Our target was the bifunctional pyr operon transcriptional regulator/uracil phosphoribosyltransferase PyrR from Verrucomicrobiota, with this sequence: MTTAQPPSHEEIAEAINRLVLDLAEAYSESENVVVIAIARGGVELGKRISSALGDKLGREIPCGVVDISFHRDDISSNPVPHIQTFANLPFDVEEKTVILVDDVIFSGRSVRAALNEIFDQGRPKKVSLAVLIDRGGRSLPIQADFTGMTLKLASNELIKVYLDDSSSSEDSVSITS

We started from this antibody Fv, numbered sequentially along each chain: VH: QVQLVQSGAELKKPGSSVKVSCKASGYTFTLHVMNWVKQAPGQGLEWIGRIFPLDGVIHYNQDFKDKATLTVDKSTNTAYMELSSLRSEDTAVYYCARGENMYADDWGQGTLVTVSS VL: DIQMTQSPSTLSASVGDRVTITCKASENIEISLSWYQQKPGKAPKLLIYGASTLQTGVPSRFSGSGSGTDFTLTISSLQPDDFATYYCGQYLVVPLTFGQGTKVEVK

Co-folded model of the target and the binder:
């Protein structure tokens, strides 16, 4: 039984507006601020946040992407699982103030993998996490520093976020069981 | 598709004021600054300032701080620039231009403001 | 404020020529440089951002290069549609500033 209602595109827009304003307040005095989006769900949100934040603060905020994937090369053995990640970062992470962005936080496993990749690239000064939706169901001691909205979902419920690259009126969230 | 449609040409006398409009469509109006740019006849581009529609925060070029006033109407997705105390050197084409992480990616068609006695 | 200086101010060229326009920033702007094309009576059109990234719909004969303070716009084989004035602009910080323009005209 689904008890959560998906947000409307207006509620999504208000949440993104709030994220932008909260981040701008938190980082108004910070130097070398960058955004890293967790692919694939976080990419459009990261682009919107970096663009709006840069415009709000009056300086460019670069946006990079980290793609978190699981690949197994040898299913017939009992190897340690590998998380295959790659980063498309148009900047050096060293001494940067990083805003890590994803659309949804669930278990926290994707965030942990993204942090590993970032720290493999260099030593940021600070990493903060911003998410559009916290759906609960954490398996790790990880919490977003900035959350657009909270939806408590059952373990059998799936959430998908769609952020349109042209029109926010087409943004949607679906919840299925 | 982003579109910026500006109000029509204006012929003004010195000492008066003018308000140029820029109606935006095809994107999230609140999350992109609107820039204003002056181009005097035969001259280059000069940035006037910009306004962030979500909260109305403005950055002005110091040269225009006492000349231009930027506002927005979020209910109509429209940005405005008012020029006060018009003088002949204010004769120019004025553009609105949408910001995308600081750079201007889409421009309005321009509004000619002519100031003559 | 960051000053942007273009050269040359005017350039005469023929269809098929390779055209190069340079832009110099008074301080390091990394890659936060855009190039605009403007035809008479028309608004500027974004060609390139990030020093070298082509805006969607811009022909591949346009290319940009450079970082720091020195930047170049290149048109590999000039077409009739390319006779226009070109502006560079920095967007690292406000106030946004533009080069004075380079007019590319028929030889």
């Amino acid at each position: 039984m689904t008890t959560a209602q998906p947000p409307s595109h207006e509620e999504i827009a208000e949440a993104i507006n709030r994220l932008v304003l909260d981040l701008a307040e938190a980082y108004s005095e910070s130097e070398n601020v960058v955004v890293i989006a967790i692919a694939r769900g976080g990419v459009e949100l990261g682009k919107r946040i970096s663009s709006a934040l840069g415009d709000k603060l009056g300086r460019e905020i670069p946006c990079g992407v980290v793609d978190i994937s699981f690949h197994r090369d040898d299913i017939s053995s009992n190897p340690v699982p590998h998380i295959q990640t790659f980063a498309n970062l148009p900047f050096d992470v060293e001494e940067k103030t990083v805003i890590l962005v994803d659309d949804v936080i669930f278990s926290g496993r994707s965030v942990r993998a993204a942090l590993n990749e970032i720290f493999d690239q260099g030593r940021p000064k600070k990493v903060s996490l911003a998410v559009l939706i916290d759906r609960g169901g954490r398996s790790l001691p990880i919490q977003a520093d900035f959350t657009g909205m909270t939806l408590k979902l059952a373990s059998n419920e799936l959430i998908k976020v769609y952020l349109d690259d042209s029109s926010s009126s087409e943004d949607s969230v679906s919840i299925t069981s | 598709q982003v579109q910026l449609v500006q109000s029509g040409a204006e012929l003004k006398k010195p000492g008066s004021s003018v308000k140029v409009s820029c109606k935006a469509s095809g994107y999230t109006f609140t999350l992109h600054v609107m820039n204003w740019v002056k181009q005097a006849p035969g001259q280059g581009l000069e940035w006037i300032g910009r306004i962030f529609p979500l909260d109305g925060v403005i950055h002005y070029n110091q040269d225009f701080k006492d000349k231009a006033t930027l506002t927005v109407d979020k209910s109509t997705n429209t940005a405005y620039m008012e020029l006060s105390s018009l003088r002949s050197e204010d004769t120019a084409v004025y553009y609105c231009a949408r910001g995308e992480n600081m750079y201007a990616d889409d421009w309005g068609q321009g509004t000619l403001v002519t100031v003559s006695s | 404020d960051i000053q942007m200086t273009q050269s040359p101010s005017t350039l005469s060229a023929s269809v098929g020529d390779r055209v190069t326009i340079t832009c110099k920033a008074s301080e390091n702007i990394e890659i936060s440089l855009s190039w605009y094309q403007q035809k008479p009576g028309k608004a500027p059109k974004l060609l390139i951002y990030g020093a070298s990234t082509l805006q969607t719909g811009v022909p591949s004969r346009f290319s940009g290069s450079g970082s720091g303070t020195d930047f170049t716009l290149t048109i590999s084989s000039l077409q009739p549609d390319d006779f226009a004035t070109y502006y560079c602009g920095q967007y690292l910080v406000v106030p946004l500033t533009f080069g004075q323009g380079t007019k590319v005209e028929v030889k």

Every structure and every change in binding described here came from a computer prediction, and none was measured at the bench.

The first variant, VH L31I with VL Y91W, likely disfavored complex formation, and strongly. In the starting design, VH L31 lay against the target's helical residues V20 and A52, and VL Y91 rested on target E60. After the edits, the binder could not be placed reliably. Both look conservative, but a side chain that branches earlier, or a larger ring, may have spoiled a close fit. The start remained the working design.

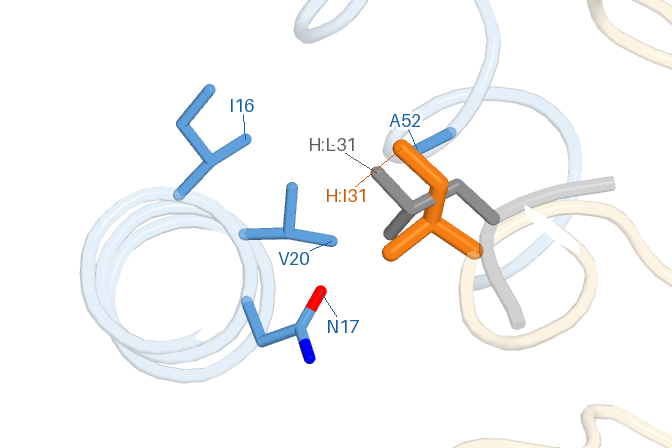
VH L31I beside target I16, N17, V20 and A52, with the old side chain in gray, the new one in orange and target residues in blue. Here and below, any dashes link polar atoms that lie close in one sampled model; the discussion ignores those that don't recur across predictions.

For the variant with VH E100A and VL L92R, binding to the target probably persisted about unchanged. The alanine gave up a hydrogen bond to target S51, and VH F52 lost its packing against target D55. The arginine, like the leucine before it, only grazed the target loop at R59 and E60. That suggested the VH E100 hydrogen bond was dispensable, but neither edit was kept.

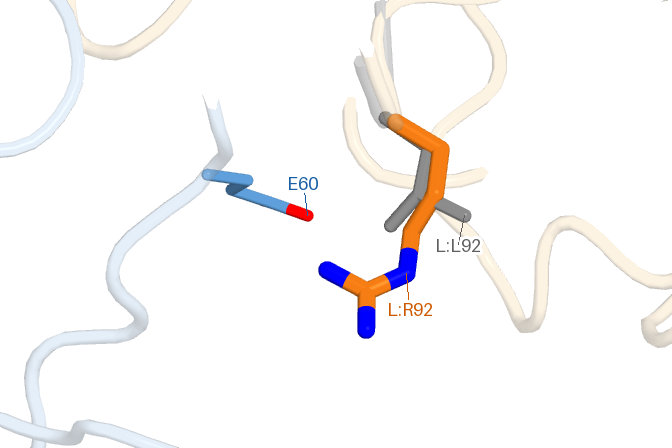
VL L92R beside target E60.

VH R50T/L54Q probably impaired binding severely. VH R50 had leaned on target D55 and hydrogen-bonded to its backbone, while VH L54 had covered target N17 and L21. The variant gave no trustworthy complex to inspect. Threonine plausibly lacked the reach, and glutamine may have been too polar for a leucine neighbor, but we could not separate the two.

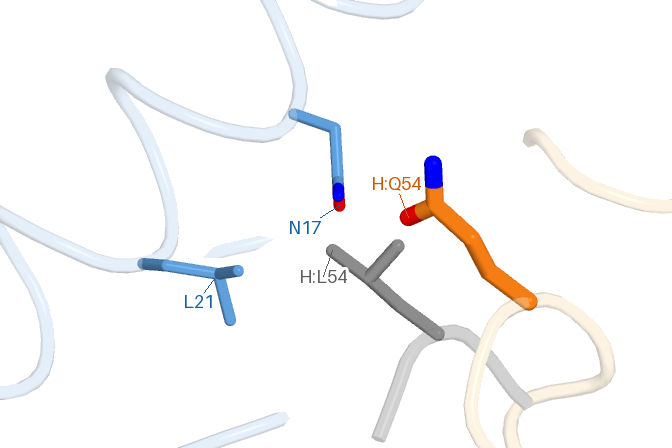
VH L54Q beside target N17 and L21.

The binder bearing VH L31E and VL L92Y was predicted to underperform the working design by a wide margin. VL L92 had merely brushed target G58, R59 and E60, whereas VH L31 had sat on nonpolar V20 and A52. Burying a carboxylate there would be costly, though without a dependable pose that remained an inference.

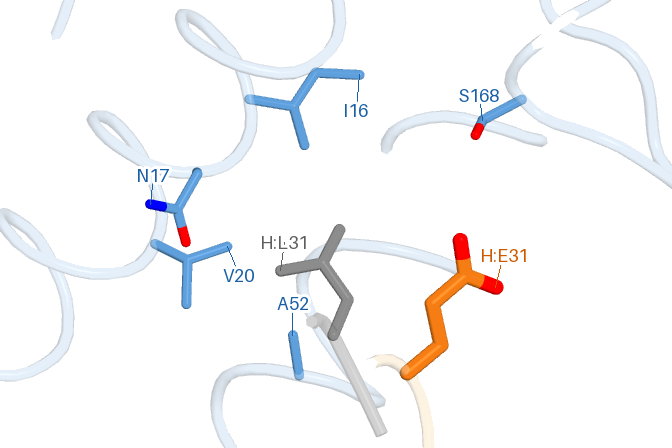
VH L31E among target I16, N17, V20, A52 and S168.

In terms of binding the target, VH V57S/M102Q/D105A with VL V93R presumably made the binder far superior to the working design in the model. Where valine had hardly reached target K56, VH S57 hydrogen-bonded to it. VH Q102 preserved methionine's contacts and added hydrogen bonds to the backbone of target G58 and R59. An amide suits such a loop, whose backbone groups are often free to take partners. VL R93 lay against target R59, where valine had only skimmed G58. VH residue 105 had no lasting contact before or after, and VH F52 lost its packing on target A52. No edit could claim the gain alone, and all four entered the working design.

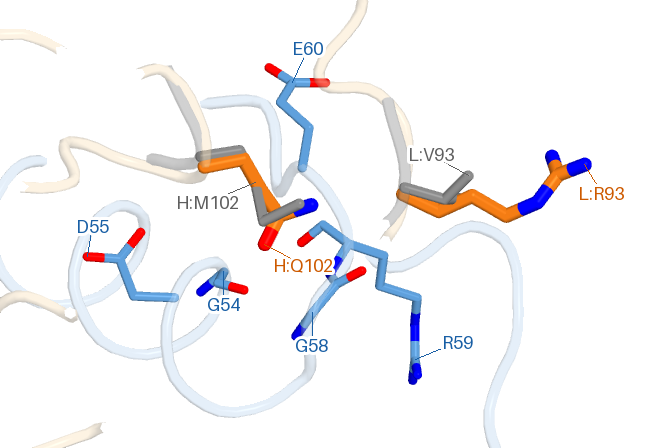
VH M102Q and VL V93R beside target G54, D55, G58, R59 and E60.

VH E100D with VL R93N likely left complex formation about unaffected. The shorter acid still hydrogen-bonded to target S51. The asparagine made only glancing contact with target G58 and R59, and VH Q102 came away from target G54. So the arginine's packing on R59 seemed nonessential, although the working design stayed as it was.

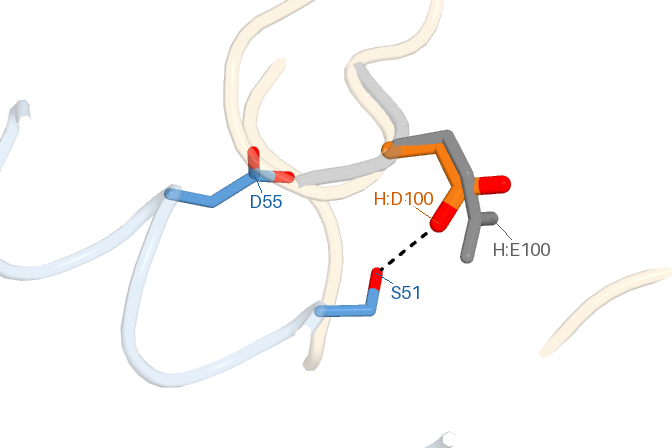
VH E100D beside target S51 and D55.

For the VH L31Y/F52W variant, predicted binding to the target deteriorated sharply. The tyrosine left leucine's site on target N17, V20 and A52 for R48 and S168. The tryptophan held on to target D55 and K56 and spread onto V20, L21 and A52. VH R50 and H59 gained contacts too, but VH L54 and VH D55 lost target L21, and VH S57 lost its bond to target K56. The larger rings apparently disturbed their neighbors, and the new contacts did not compensate.

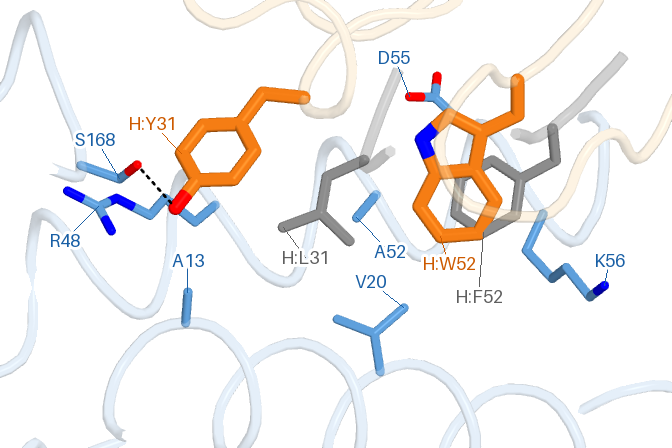
VH L31Y/F52W among target V20, R48, A52, D55, K56 and S168.

VH G26S/D55H probably impaired binding heavily, according to the prediction. VH G26 had scarcely met target S166, but VH D55 had touched target L21 and formed a salt bridge with K56. No convincing pose emerged. Losing the negative charge opposite that lysine was the natural suspect, although replacing glycine could also have strained the binder's loop.

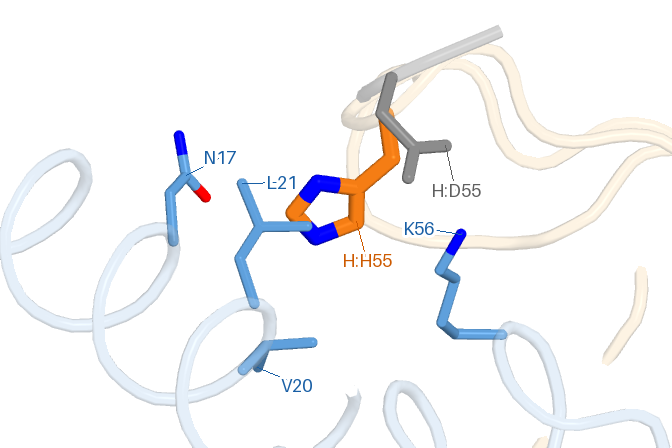
VH D55H, with the variant laid onto the earlier design's pose, near target N17, V20, L21 and K56.

The binder bearing VH L31M/R50L/H59Y and VL L92G fell far short of the working design in the computed comparison. By then, VH R50 had a salt bridge to target D55 as well as its bond to the backbone, and leucine could supply neither. VH L31 had packed against target N17, V20 and A52, VL L92 had shared a main-chain hydrogen bond with target E60, and VH H59 had been peripheral. With four edits and an uncertain pose, the cause stayed open.

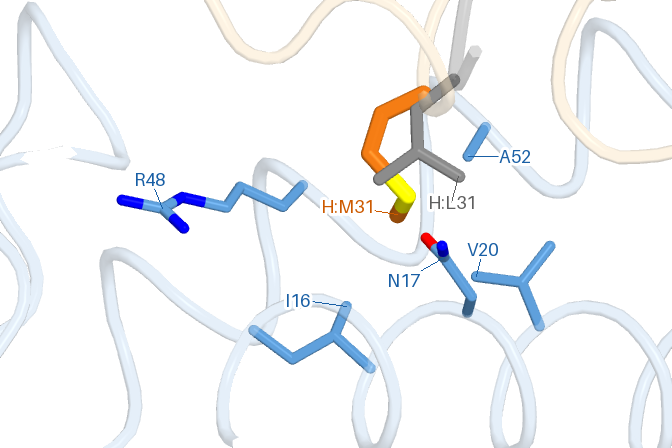
VH L31M among target I16, N17, V20, R48 and A52.

In terms of modelled binding, VH F52Y with VL S32N made the binder much inferior to the working design. VH F52 had rested on target D55 and K56, and VL S32 had hydrogen-bonded to target E60. Perhaps there was no room for the added hydroxyl or the larger amide, but the new complex was too poorly defined to tell.

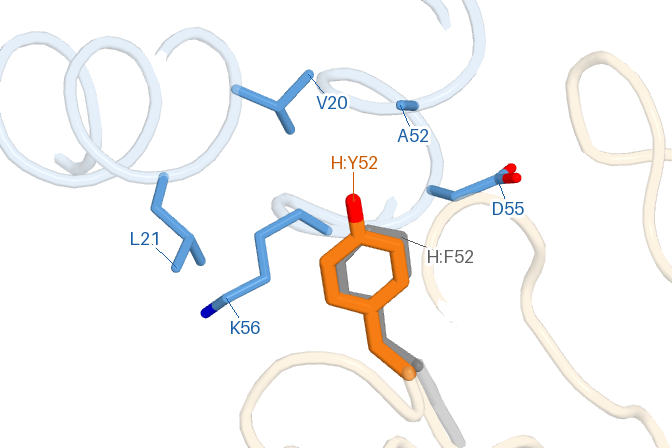
VH F52Y among target V20, L21, A52, D55 and K56.

VH G26R/S57W likely disfavored complex formation to a large degree. The arginine found no stable partner on the target, and the tryptophan lay against target K56 in place of serine's hydrogen bond. That fitted a preference for a small polar group there, though once again VH G26 had been replaced as well.

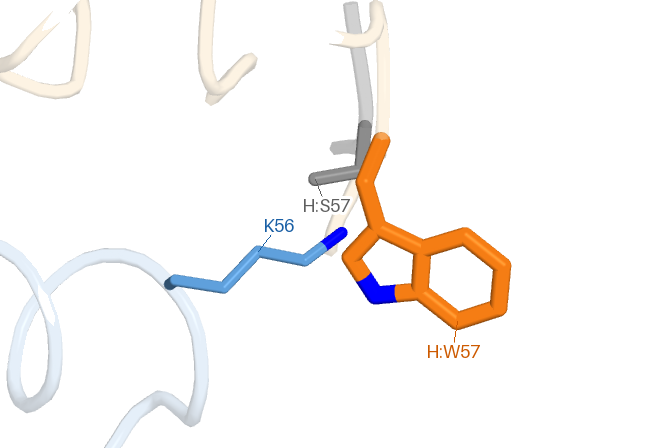
VH S57W beside target K56.

For the variant with VH G56S and VL S32A, predicted binding to the target improved. VH residue 56 made no consistent target contact in either form. VL A32 traded a hydrogen bond to target E60 for simple packing, and VL E30 came near that same acid, a pairing that should repel. These contacts did not explain the gain. Both edits joined the working design.

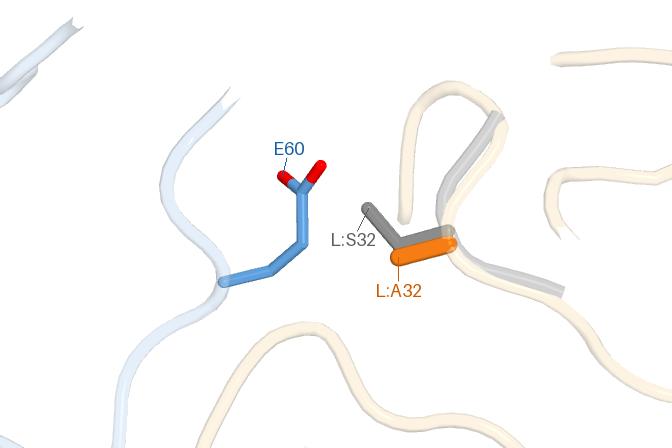
VL S32A beside target E60.

VH V33G/A104L probably improved binding in the model. Glycine gave up valine's packing on target D55 but retained the hydrogen bond from its own backbone. VH R50 exchanged its salt bridge with target D55 for packing, VH N101 gained a main-chain hydrogen bond with target S51, and VH Q102 lost its packing on target E60. VH residue 104 had no persistent target contact either way, so any effect there was presumably indirect. The pair may have let the loops settle differently, and both were carried forward.

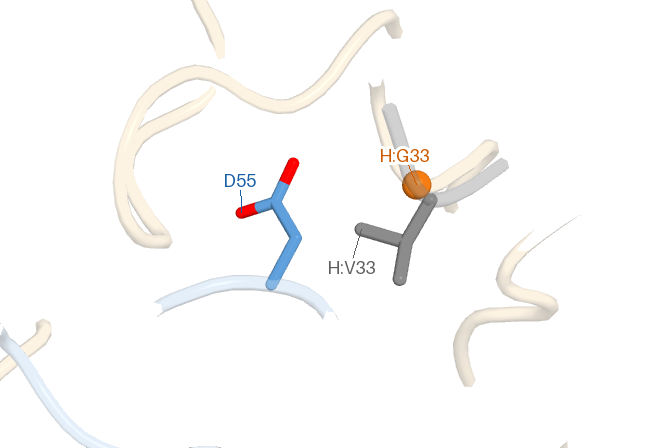
VH V33G beside target D55.

The binder bearing VH G33P/R50H/E100D and VL Y91I was predicted to underperform the working design badly. Proline, which has no backbone NH, touched target D55 but lost the hydrogen bond. Histidine and aspartate preserved their predecessors' contacts, while isoleucine hardly reached target E60. VH N101 lost its main-chain bond with target S51, and VH F52 and Q102 lost packing on target D55 and G54, respectively. The proline and the missing tyrosine ring were plausible causes, but neither was tested alone.

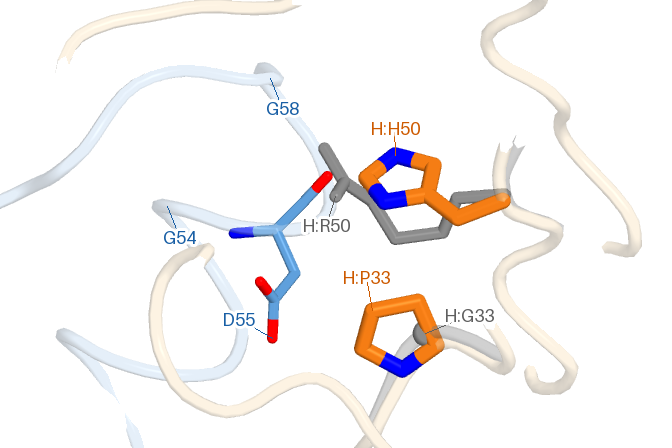
VH G33P/R50H beside target G54, D55 and G58.

The best design therefore carried VH V33G/G56S/V57S/M102Q/A104L/D105A and VL S32A/V93R. Its interface was modelled with confidence, and it was predicted to bind far better than the start. Its sequence was: VH: QVQLVQSGAELKKPGSSVKVSCKASGYTFTLHGMNWVKQAPGQGLEWIGRIFPLDSSIHYNQDFKDKATLTVDKSTNTAYMELSSLRSEDTAVYYCARGENQYLADWGQGTLVTVSS VL: DIQMTQSPSTLSASVGDRVTITCKASENIEIALSWYQQKPGKAPKLLIYGASTLQTGVPSRFSGSGSGTDFTLTISSLQPDDFATYYCGQYLRVPLTFGQGTKVEVK

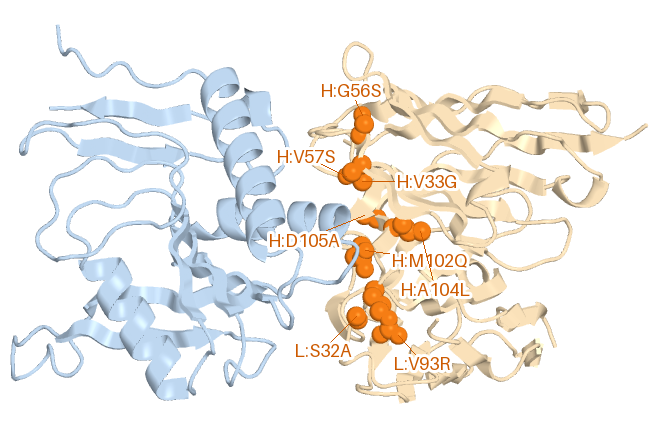
The whole final complex, with the target in pale blue, the binder in pale orange and the side chains that differ from the start as orange spheres.

So what did this target want from a binder? On its helices, the predictions favored moderately sized hydrophobic side chains: VH L31, F52 and L54 over target V20, L21 and A52. At target K56, they favored an acid at VH 55 and a small hydrogen-bonding residue at VH 57. Target D55 was held by VH R50 and by the backbone of VH G33, N101 and Q102. Along the target loop from G58 to I61, they favored amides at VH 101 and 102 that bond to backbone, with small VL A32 and aromatic VL Y91 against E60. VH 100 and VL 93 appeared more forgiving.

The predictions argued against replacing VH L31 or R50, enlarging VH F52 or S57, removing the charge of VH D55, putting proline at VH 33, or swapping out VL Y91. Because the edits always came in groups, each of those preferences remained an inference from combinations.